Antibody Fv variants against a Treponema P-II family protein

The target is a nitrogen regulatory protein of the P-II family from Treponema: MQENVNDSSSKNLVRIEIICSQALEEDFNEEFKNAGVAKRYTKISPVMGAGYSNPHLGDAVWPQLNLMYIIYCDDDEAKKIQDIVVKLRKLFITEGIACFIGRGTEV

The starting Fv, numbered sequentially along each chain, is: VH: QVQLQQSGPRLVRPSQTLSLTCAISGDSVSNPYTWWSWIRQSPSRGLEWLGRTLVRSSIHNDYAVSVKSRITVNPDTSRNQFTLQLNSVTPEDTALYYCARSSVDDDSPVAIRFDYWGQGTLVTVSS VL: QSALTQPASVSGSPGQSITISCTGTSSNVGYMDLVNWYQQHPDKAPKVLLYEVSKRASGVSSRFSGSKSGNTASLTISGLQAEDQADYHCSSLDSNLDIVFGGGTKLTVL

Co-folded model of the target and the binder:
């Protein structure tokens, strides 16, 4: 019998943070839905920041308003979400998309 | 075996609108990972990218700065095609016009690689 | 007039190696590693040879190789063959998000 499976699996999660332009919100939501991932997330919108979306000094353009996804998931789901981030970066090569991966333990 | 088949008039008068169509087989104009572009070629300017369209939950368009005020690229999902409209043409718009595909996949990590092209349509702008 | 500068023509004999240059600025060729090369035979559409500076498209011979140093990208064709006679175009993404091309290079195989 497996005694501690639930305790181990429920405590050790991947934390994914995605920061992107608000213009990509629908694109991320569509990818998440199609892949069946990120069903449980926290979203912070709007956020402001300097980043890839403003790659040159002296631009007269204000930074775009961004949003942030925070997702806790298992390793398999995290891989799918990373693949989505990589694909959307390639499709929208001029948009700044940041993705940070960590570990989290739920108490 | 993606194929792009172009059609449209070959002679356009100055100040009128140049309109071309690119019909797609072997892929969908609504492929959410594929940009559909128009590119033209002339002896004086070589190859010149004009604009592109991407169909997702919304339609994304990018246009070259040089033609941005005059160009529209429209997808037509019901006919699996996309069109170029270039307004207020002059003889400097005389060129061989191509449609082209660029996608994101394992072999194409950046959506600016044009892997399939139409056959080309020579459009002359003159009276 | 083109954003990227290529020599108008180059020539070589069968079996030789030749190099075609594509010179831009820090705002295009030097901006990102997003330089592509296209081959165009007479009366045909261009065909992609290389992308991302040095990656070969599917079915392209290993005789074609690419490199970049600073603001100059290079296409090298080794073991030159008669069917390599064509026009060659480079392209890059610029910092204004436009896709820009070189003026093209006519390769003559002697």
């Amino acid at each position: 019998m497996q005694e501690n499976v639930n305790d181990s699996s429920s405590k050790n999660l991947v934390r994914i943070e995605i920061i992107c332009s608000q213009a990509l919100e629908e694109d991320f939501n569509e990818e998440f839905k199609n892949a069946g991932v990120a069903k449980r997330y926290t979203k912070i919108s709007p956020v402001m920041g300097a980043g890839y979306s403003n790659p040159h000094l002296g631009d007269a353009v204000w930074p775009q308003l961004n949003l942030m996804y925070i997702i806790y998931c298992d390793d398999d789901e995290a891989k799918k979400i990373q693949d989505i981030v990589v694909k959307l970066r390639k499709l929208f090569i001029t948009e700044g998309i940041a993705c940070f991966i960590g570990r989290g333990t739920e108490v | 075996q993606v194929q792009l088949q172009q059609s449209g008039p070959r002679l356009v008068r100055p100040s009128q609108t140049l309109s071309l169509t690119c019909a797609i087989s072997g892929d969908s104009v609504s492929n959410p990972y594929t940009w559909w572009s128009w590119i033209r070629q002339s002896p004086s300017r070589g190859l010149e990218w004009l604009g592109r369209t991407l169909v997702r939950s919304s339609i994304h368009n990018d246009y070259a700065v040089s033609v941005k005020s005059r160009i529209t690229v429209n997808p037509d999902t019901s006919r699996n095609q996309f069109t170029l409209q270039l307004n207020s043409v002059t003889p400097e718009d005389t060129a061989l016009y191509y449609c082209a595909r660029s996608s994101v996949d394992d072999d194409s990590p950046v959506a600016i690689r044009f892997d399939y092209w139409g056959q080309g349509t020579l459009v002359t702008v003159s009276s | 007039q083109s954003a990227l500068t290529q020599p108008a023509s180059v020539s070589g004999s069968p079996g030789q190696s030749i190099t075609i240059s594509c010179t831009g600025t820090s705002s295009n060729v030097g901006y990102m590693d997003l330089v592509n090369w296209y081959q165009q035979h007479p009366d045909k559409a261009p065909k992609v040879l290389l992308y991302e500076v040095s990656k070969r498209a599917s079915g392209v011979s290993s005789r074609f190789s690419g490199s970049k140093s600073g603001n100059t990208a290079s296409l090298t064709i080794s073991g030159l063959q008669a069917e390599d006679q064509a026009d060659y175009h480079c392209s890059s993404l610029d910092s204004n998000l436009d896709i820009v091309f070189g003026g093209g290079t006519k390769l003559t195989v002697l």

All structures and outcomes here are predictions, and none rests on a binding measurement.

The first mutant combines heavy R56->N, heavy A111->S and light Y31->N, and ranks far lower than the starting design, which serves as the reference. In the reference, heavy R56 in CDR-H2 forms salt bridges with target D27 and E31 and lies against target L91 and F92. Heavy A111 only grazes the target, and light Y31 makes no consistent contact. The mutant cannot be placed reliably on the target. Loss of the arginine is the likeliest cause, although the replacements are not separated here.

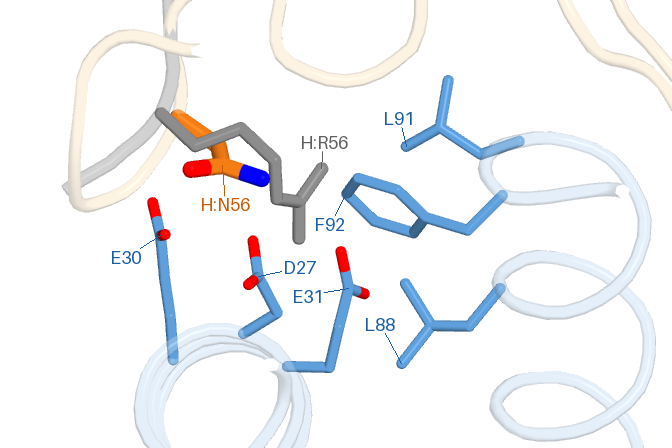
Heavy R56->N laid onto the reference pose near target D27, E31, L91 and F92, with the old side chain gray, the new one orange and target residues blue. The close-ups each come from a single predicted structure, whose polar contacts are dashed; the description keeps to bonds found in a majority of the models.

Heavy R56->F with light S95->T and L97->Y is predicted to bind more weakly. Phenylalanine could in principle cover target L91 and F92, but it cannot pair with the acidic residues. In CDR-L3, the original light L97 rests on target T94, while light S95 has no stable partner. The mutant's binding mode is uncertain, so the loss cannot be assigned to one replacement.

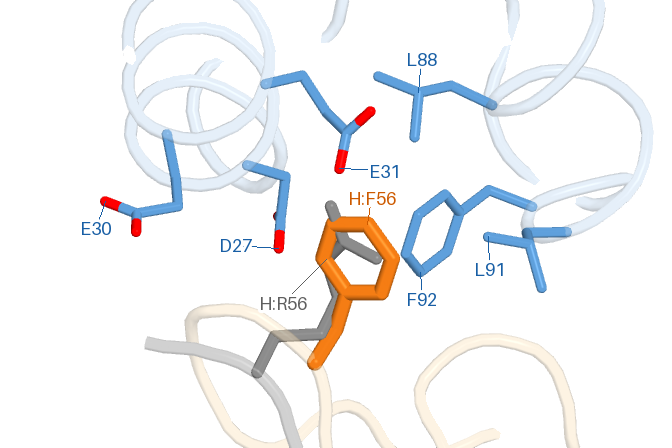
Heavy R56->F beside target D27, E31, L91 and F92.

Heavy R56->L alone ranks far lower. Again no dependable pose emerges. Leucine offers a hydrophobic surface but has neither the charge nor the reach of arginine, which suggests that pairing with target D27 and E31 is central to this position.

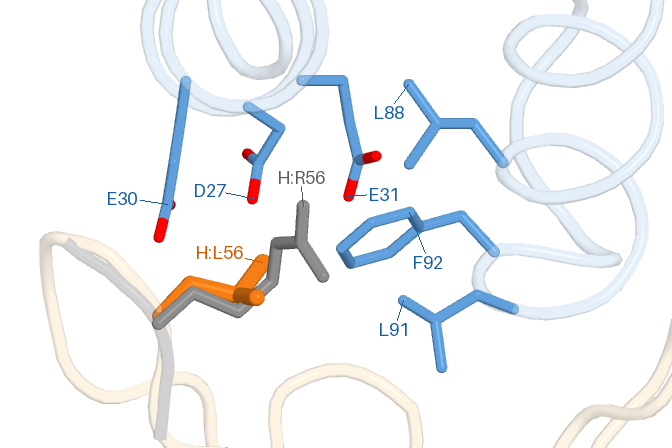
Heavy R56->L superimposed on the reference pose, with target D27, E31, L91 and F92.

With heavy W35->S in CDR-H1, predicted binding is much weaker. The tryptophan hydrogen-bonds to the backbone of target L91 and presses against target F92. Serine is probably too small for either role, and the mutant has no well-defined position on the target.

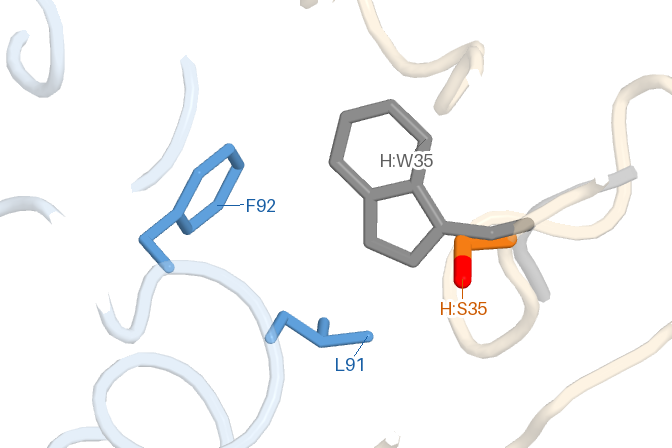
Heavy W35->S next to target L91 and F92.

Heavy W35->F ranks lower. The phenyl ring sits against target L91, but the backbone hydrogen bond and the contact with target F92 disappear. Nearby, heavy Y33 gains packing against target L91 while heavy R56 loses it. The smaller penalty than with serine suggests that aromatic bulk supplies part of what is needed, with the larger indole and its NH donor supplying the rest.

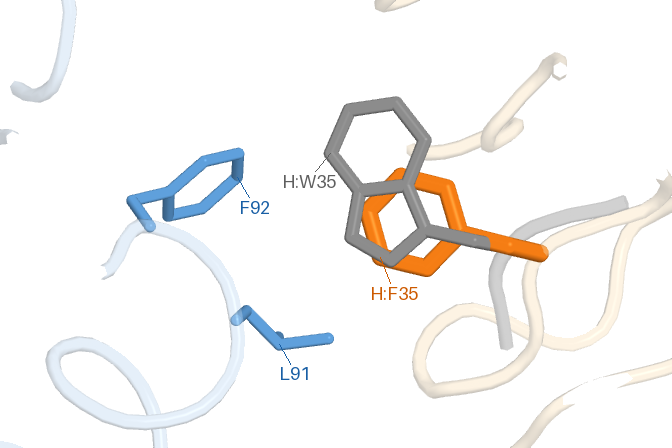
Heavy W35->F next to target L91 and F92.

Heavy V110->P in CDR-H3 is predicted to bind more tightly and becomes the reference. Valine packs against target I93, whereas proline only brushes target K90 and I93. However, heavy S108 gains a backbone hydrogen bond to target K90. Proline restricts the backbone, so the benefit may come from a loop shape that outweighs the lost packing.

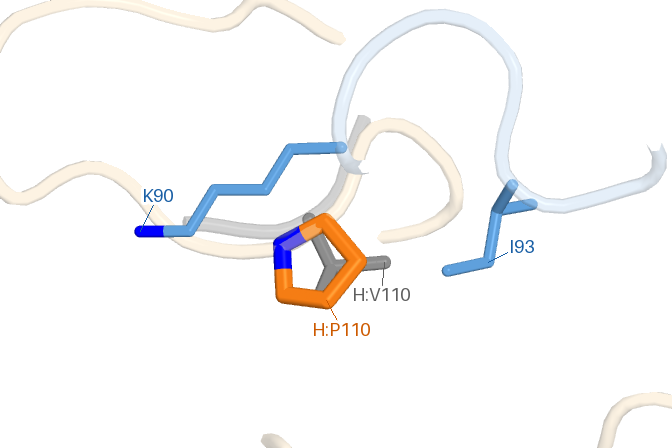
Heavy V110->P with target K90 and I93.

The modelled interface improves with heavy S58->R in CDR-H2, and the replacement is carried forward. Serine has only a marginal contact with target E26, while arginine hydrogen-bonds to the backbone of target A23. The longer side chain appears to extend the interface along the helix that carries the acidic residues.

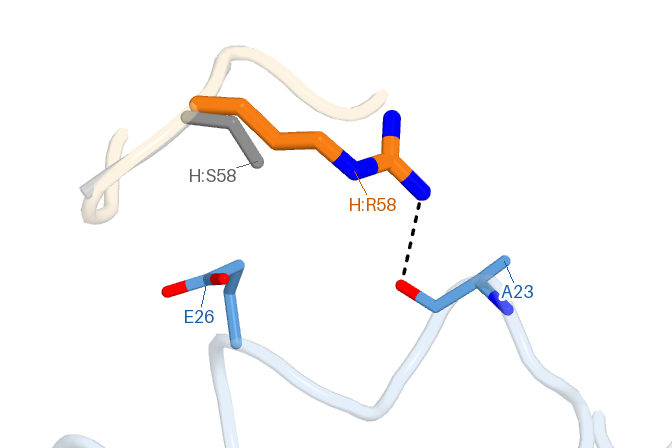
Heavy S58->R with target A23 and E26.

Heavy P109->L in CDR-H3 ranks lower than this reference. Both residues merely skim target K90, and light L97 even gains a contact with target P55, so the contacts do not explain the result. A loss of loop rigidity is one possibility.

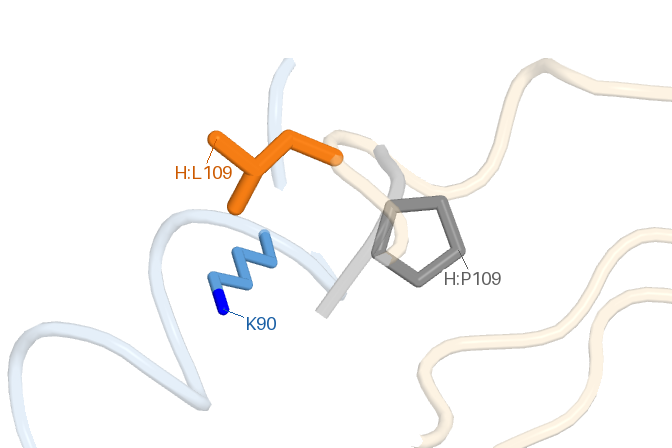
Heavy P109->L near target K90.

Heavy H60->R, heavy A111->G and light G30->R together give stronger predicted binding, and all three enter the reference. Heavy R60 keeps the histidine's packing against target F92 but lacks its hydrogen bond to target D27. Heavy G111 retains a backbone-to-backbone hydrogen bond with target K90 and gives up the alanine's contact with target L91.

In CDR-L1 of the same mutant, where glycine had no lasting contact, light R30 lies along the target loop at L57, G58 and D59 and hydrogen-bonds to the backbone of target G58. Light E52 also gains a salt bridge with target K90. The added light-chain contacts are a plausible source of the gain, but no replacement is tested alone.

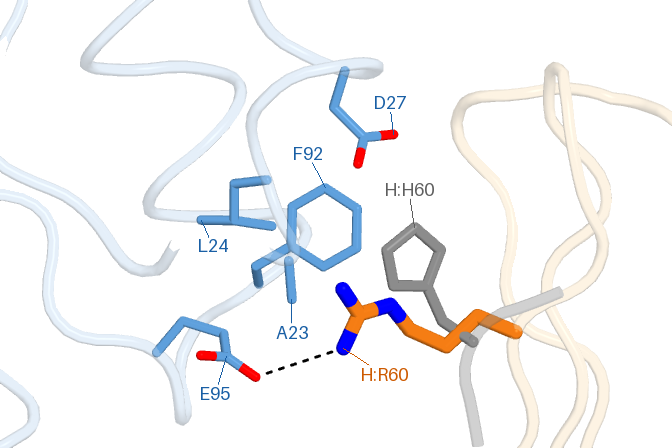
Heavy H60->R among target A23, L24, D27, F92 and E95.

With heavy V104->N in CDR-H3, the modelled interface deteriorates. Valine fits against target K87, K90 and L91, whereas asparagine only grazes target K90 and L91, and the salt bridge from light E52 to target K90 is lost. The leucine and the aliphatic stems of the lysines probably form a surface better suited to a nonpolar side chain than to an amide.

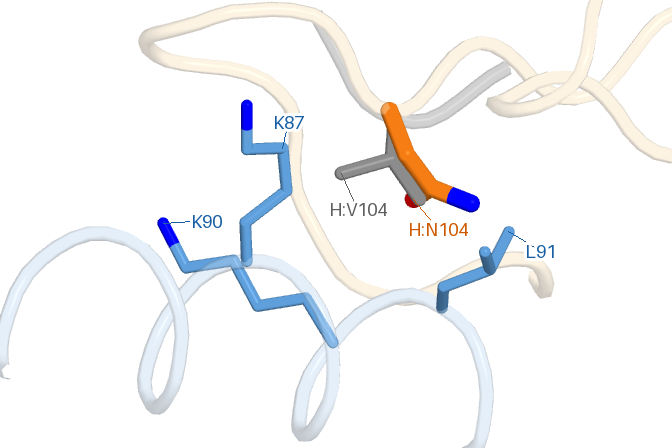
Heavy V104->N facing target K87, K90 and L91.

Light L93->H in CDR-L3 ranks about level with the reference and is not adopted. The leucine's packing against target T94 gives way to a faint contact with target I93, and heavy G111 loses its backbone bond to target K90. Meanwhile heavy S57 gains a hydrogen bond to target E30, and heavy D106 a salt bridge with target K87. These shifts may offset one another.

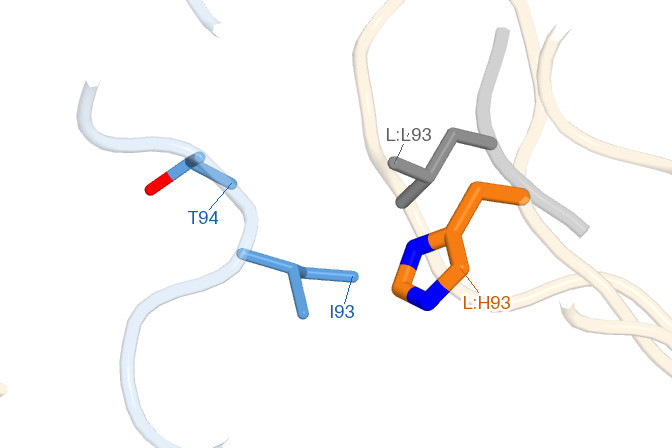
Light L93->H beside target I93 and T94.

Light V35->L in CDR-L1 leaves predicted binding essentially unchanged, and the reference stands. Neither side chain engages the target consistently, in keeping with a conservative replacement outside the contact surface.

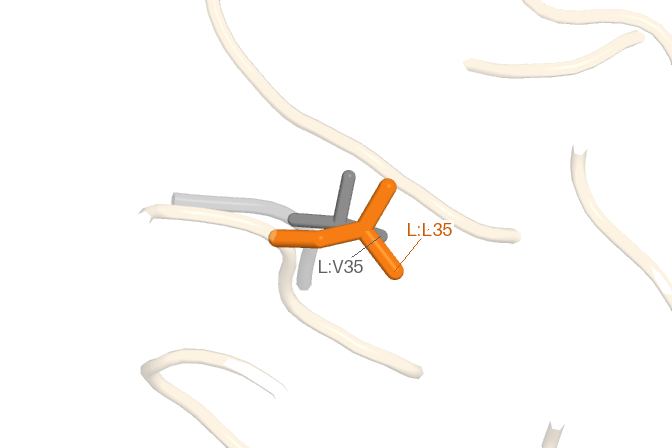
Light V35->L, with no target residue close enough to be drawn.

Light L97->G ranks about the same and is not kept. Glycine retains little of the leucine's contact with target T94, and light R30 no longer packs against target L57 and G58. These contacts seem to contribute little, which cautions against crediting the earlier gain to that packing by light R30.

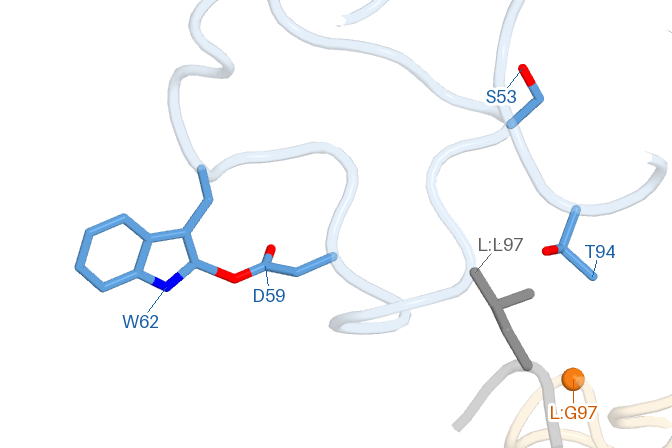
Light L97->G with target S53, D59, W62 and T94.

Heavy R58->S, R60->H and P110->V restore three starting residues, and this mutant is predicted to bind more weakly. Heavy H60 recovers its hydrogen bond to target D27, and heavy V110 and light L93 again meet target I93. Lost are the hydrogen bonds from heavy R58 to target A23 and from heavy S57 to target E26, along with the packing of light R30 against target L57 and G58. The result agrees with the earlier individual gains from heavy R58 and P110, but leaves the effect of heavy R60 unresolved.

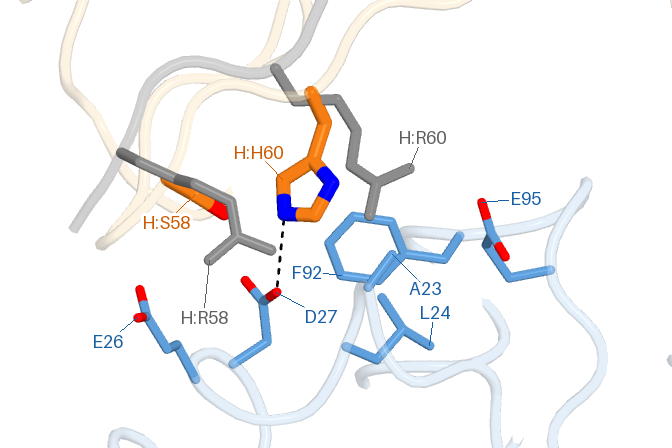
Heavy R60->H and R58->S near target A23, E26, D27 and F92.

The mutant carrying heavy Y33->R, W35->Q and R60->M ranks far lower. In the reference, heavy Y33 in CDR-H1 hydrogen-bonds to target E31 and lies against target E31 and K87, while heavy W35 and R60 both contact target F92. No reliable pose is obtained for the mutant. The earlier replacements of heavy W35 make its loss a likely contributor, though the other two may add to the effect.

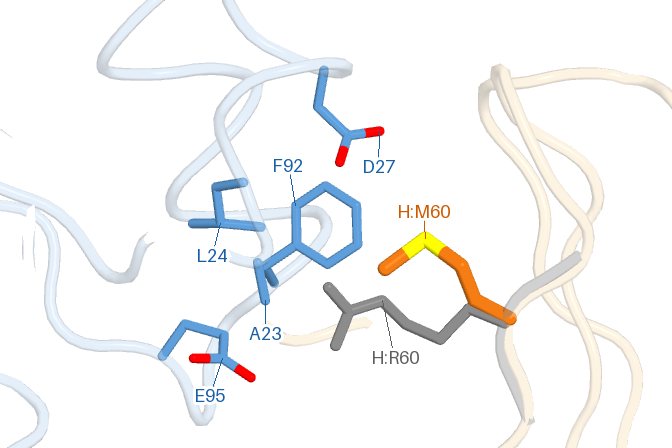
Heavy R60->M laid onto the reference pose, with target A23, L24, D27, F92 and E95.

Predicted binding is weaker with heavy Y33->K alone. The tyrosine's hydrogen bond and packing are lost, the new positive charge sits close to target K87, and light R30 loses its contact with target L57. Although target E31 is nearby, repulsion from target K87 and removal of the ring probably outweigh any attraction.

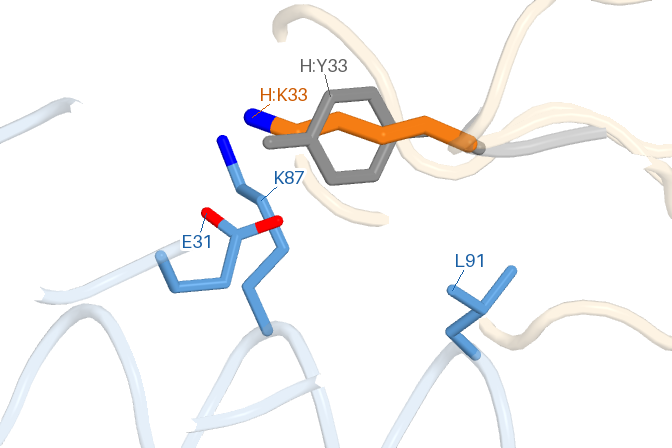
Heavy Y33->K with target E31, K87 and L91.

The best design overall carries heavy S58->R, H60->R, V110->P and A111->G together with light G30->R. It ranks far higher than the starting design, and its interface is predicted with confidence.

Its sequence is: VH: QVQLQQSGPRLVRPSQTLSLTCAISGDSVSNPYTWWSWIRQSPSRGLEWLGRTLVRSRIRNDYAVSVKSRITVNPDTSRNQFTLQLNSVTPEDTALYYCARSSVDDDSPPGIRFDYWGQGTLVTVSS VL: QSALTQPASVSGSPGQSITISCTGTSSNVRYMDLVNWYQQHPDKAPKVLLYEVSKRASGVSSRFSGSKSGNTASLTISGLQAEDQADYHCSSLDSNLDIVFGGGTKLTVL

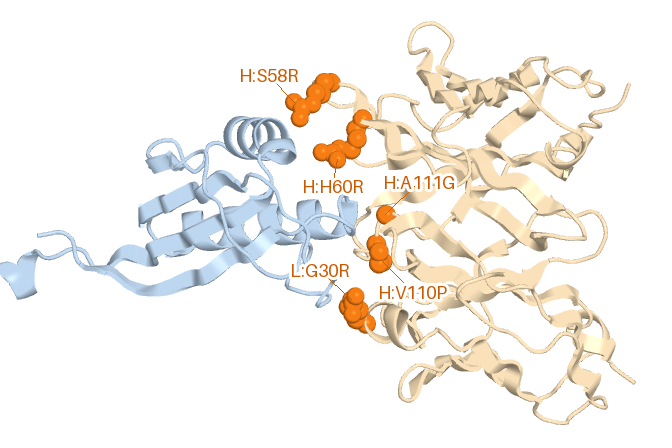
The final complex, with the target pale blue, the binder pale orange and side chains that differ from the start as orange spheres.

The predictions favor a binder that pairs with the acidic helix at target D27 and E31 while covering the hydrophobic patch at target L91 and F92. Heavy R56 and W35 carry this core, the first as a long cationic side chain and the second as a large aromatic hydrogen-bond donor. They are supported by tyrosine at heavy 33, against target E31 and K87, and by a compact nonpolar residue at heavy 104. Arginine at heavy 58 and prolines at heavy 109 and 110 are also favored, while heavy R60, heavy G111 and light R30 are supported only as a set.

Light positions 35, 93 and 97 tolerate the replacements tried. The predictions argue against removing the charge at heavy 56, shrinking heavy 35, making heavy 104 polar, replacing the CDR-H3 prolines, or placing a positive charge at heavy 33 beside target K87.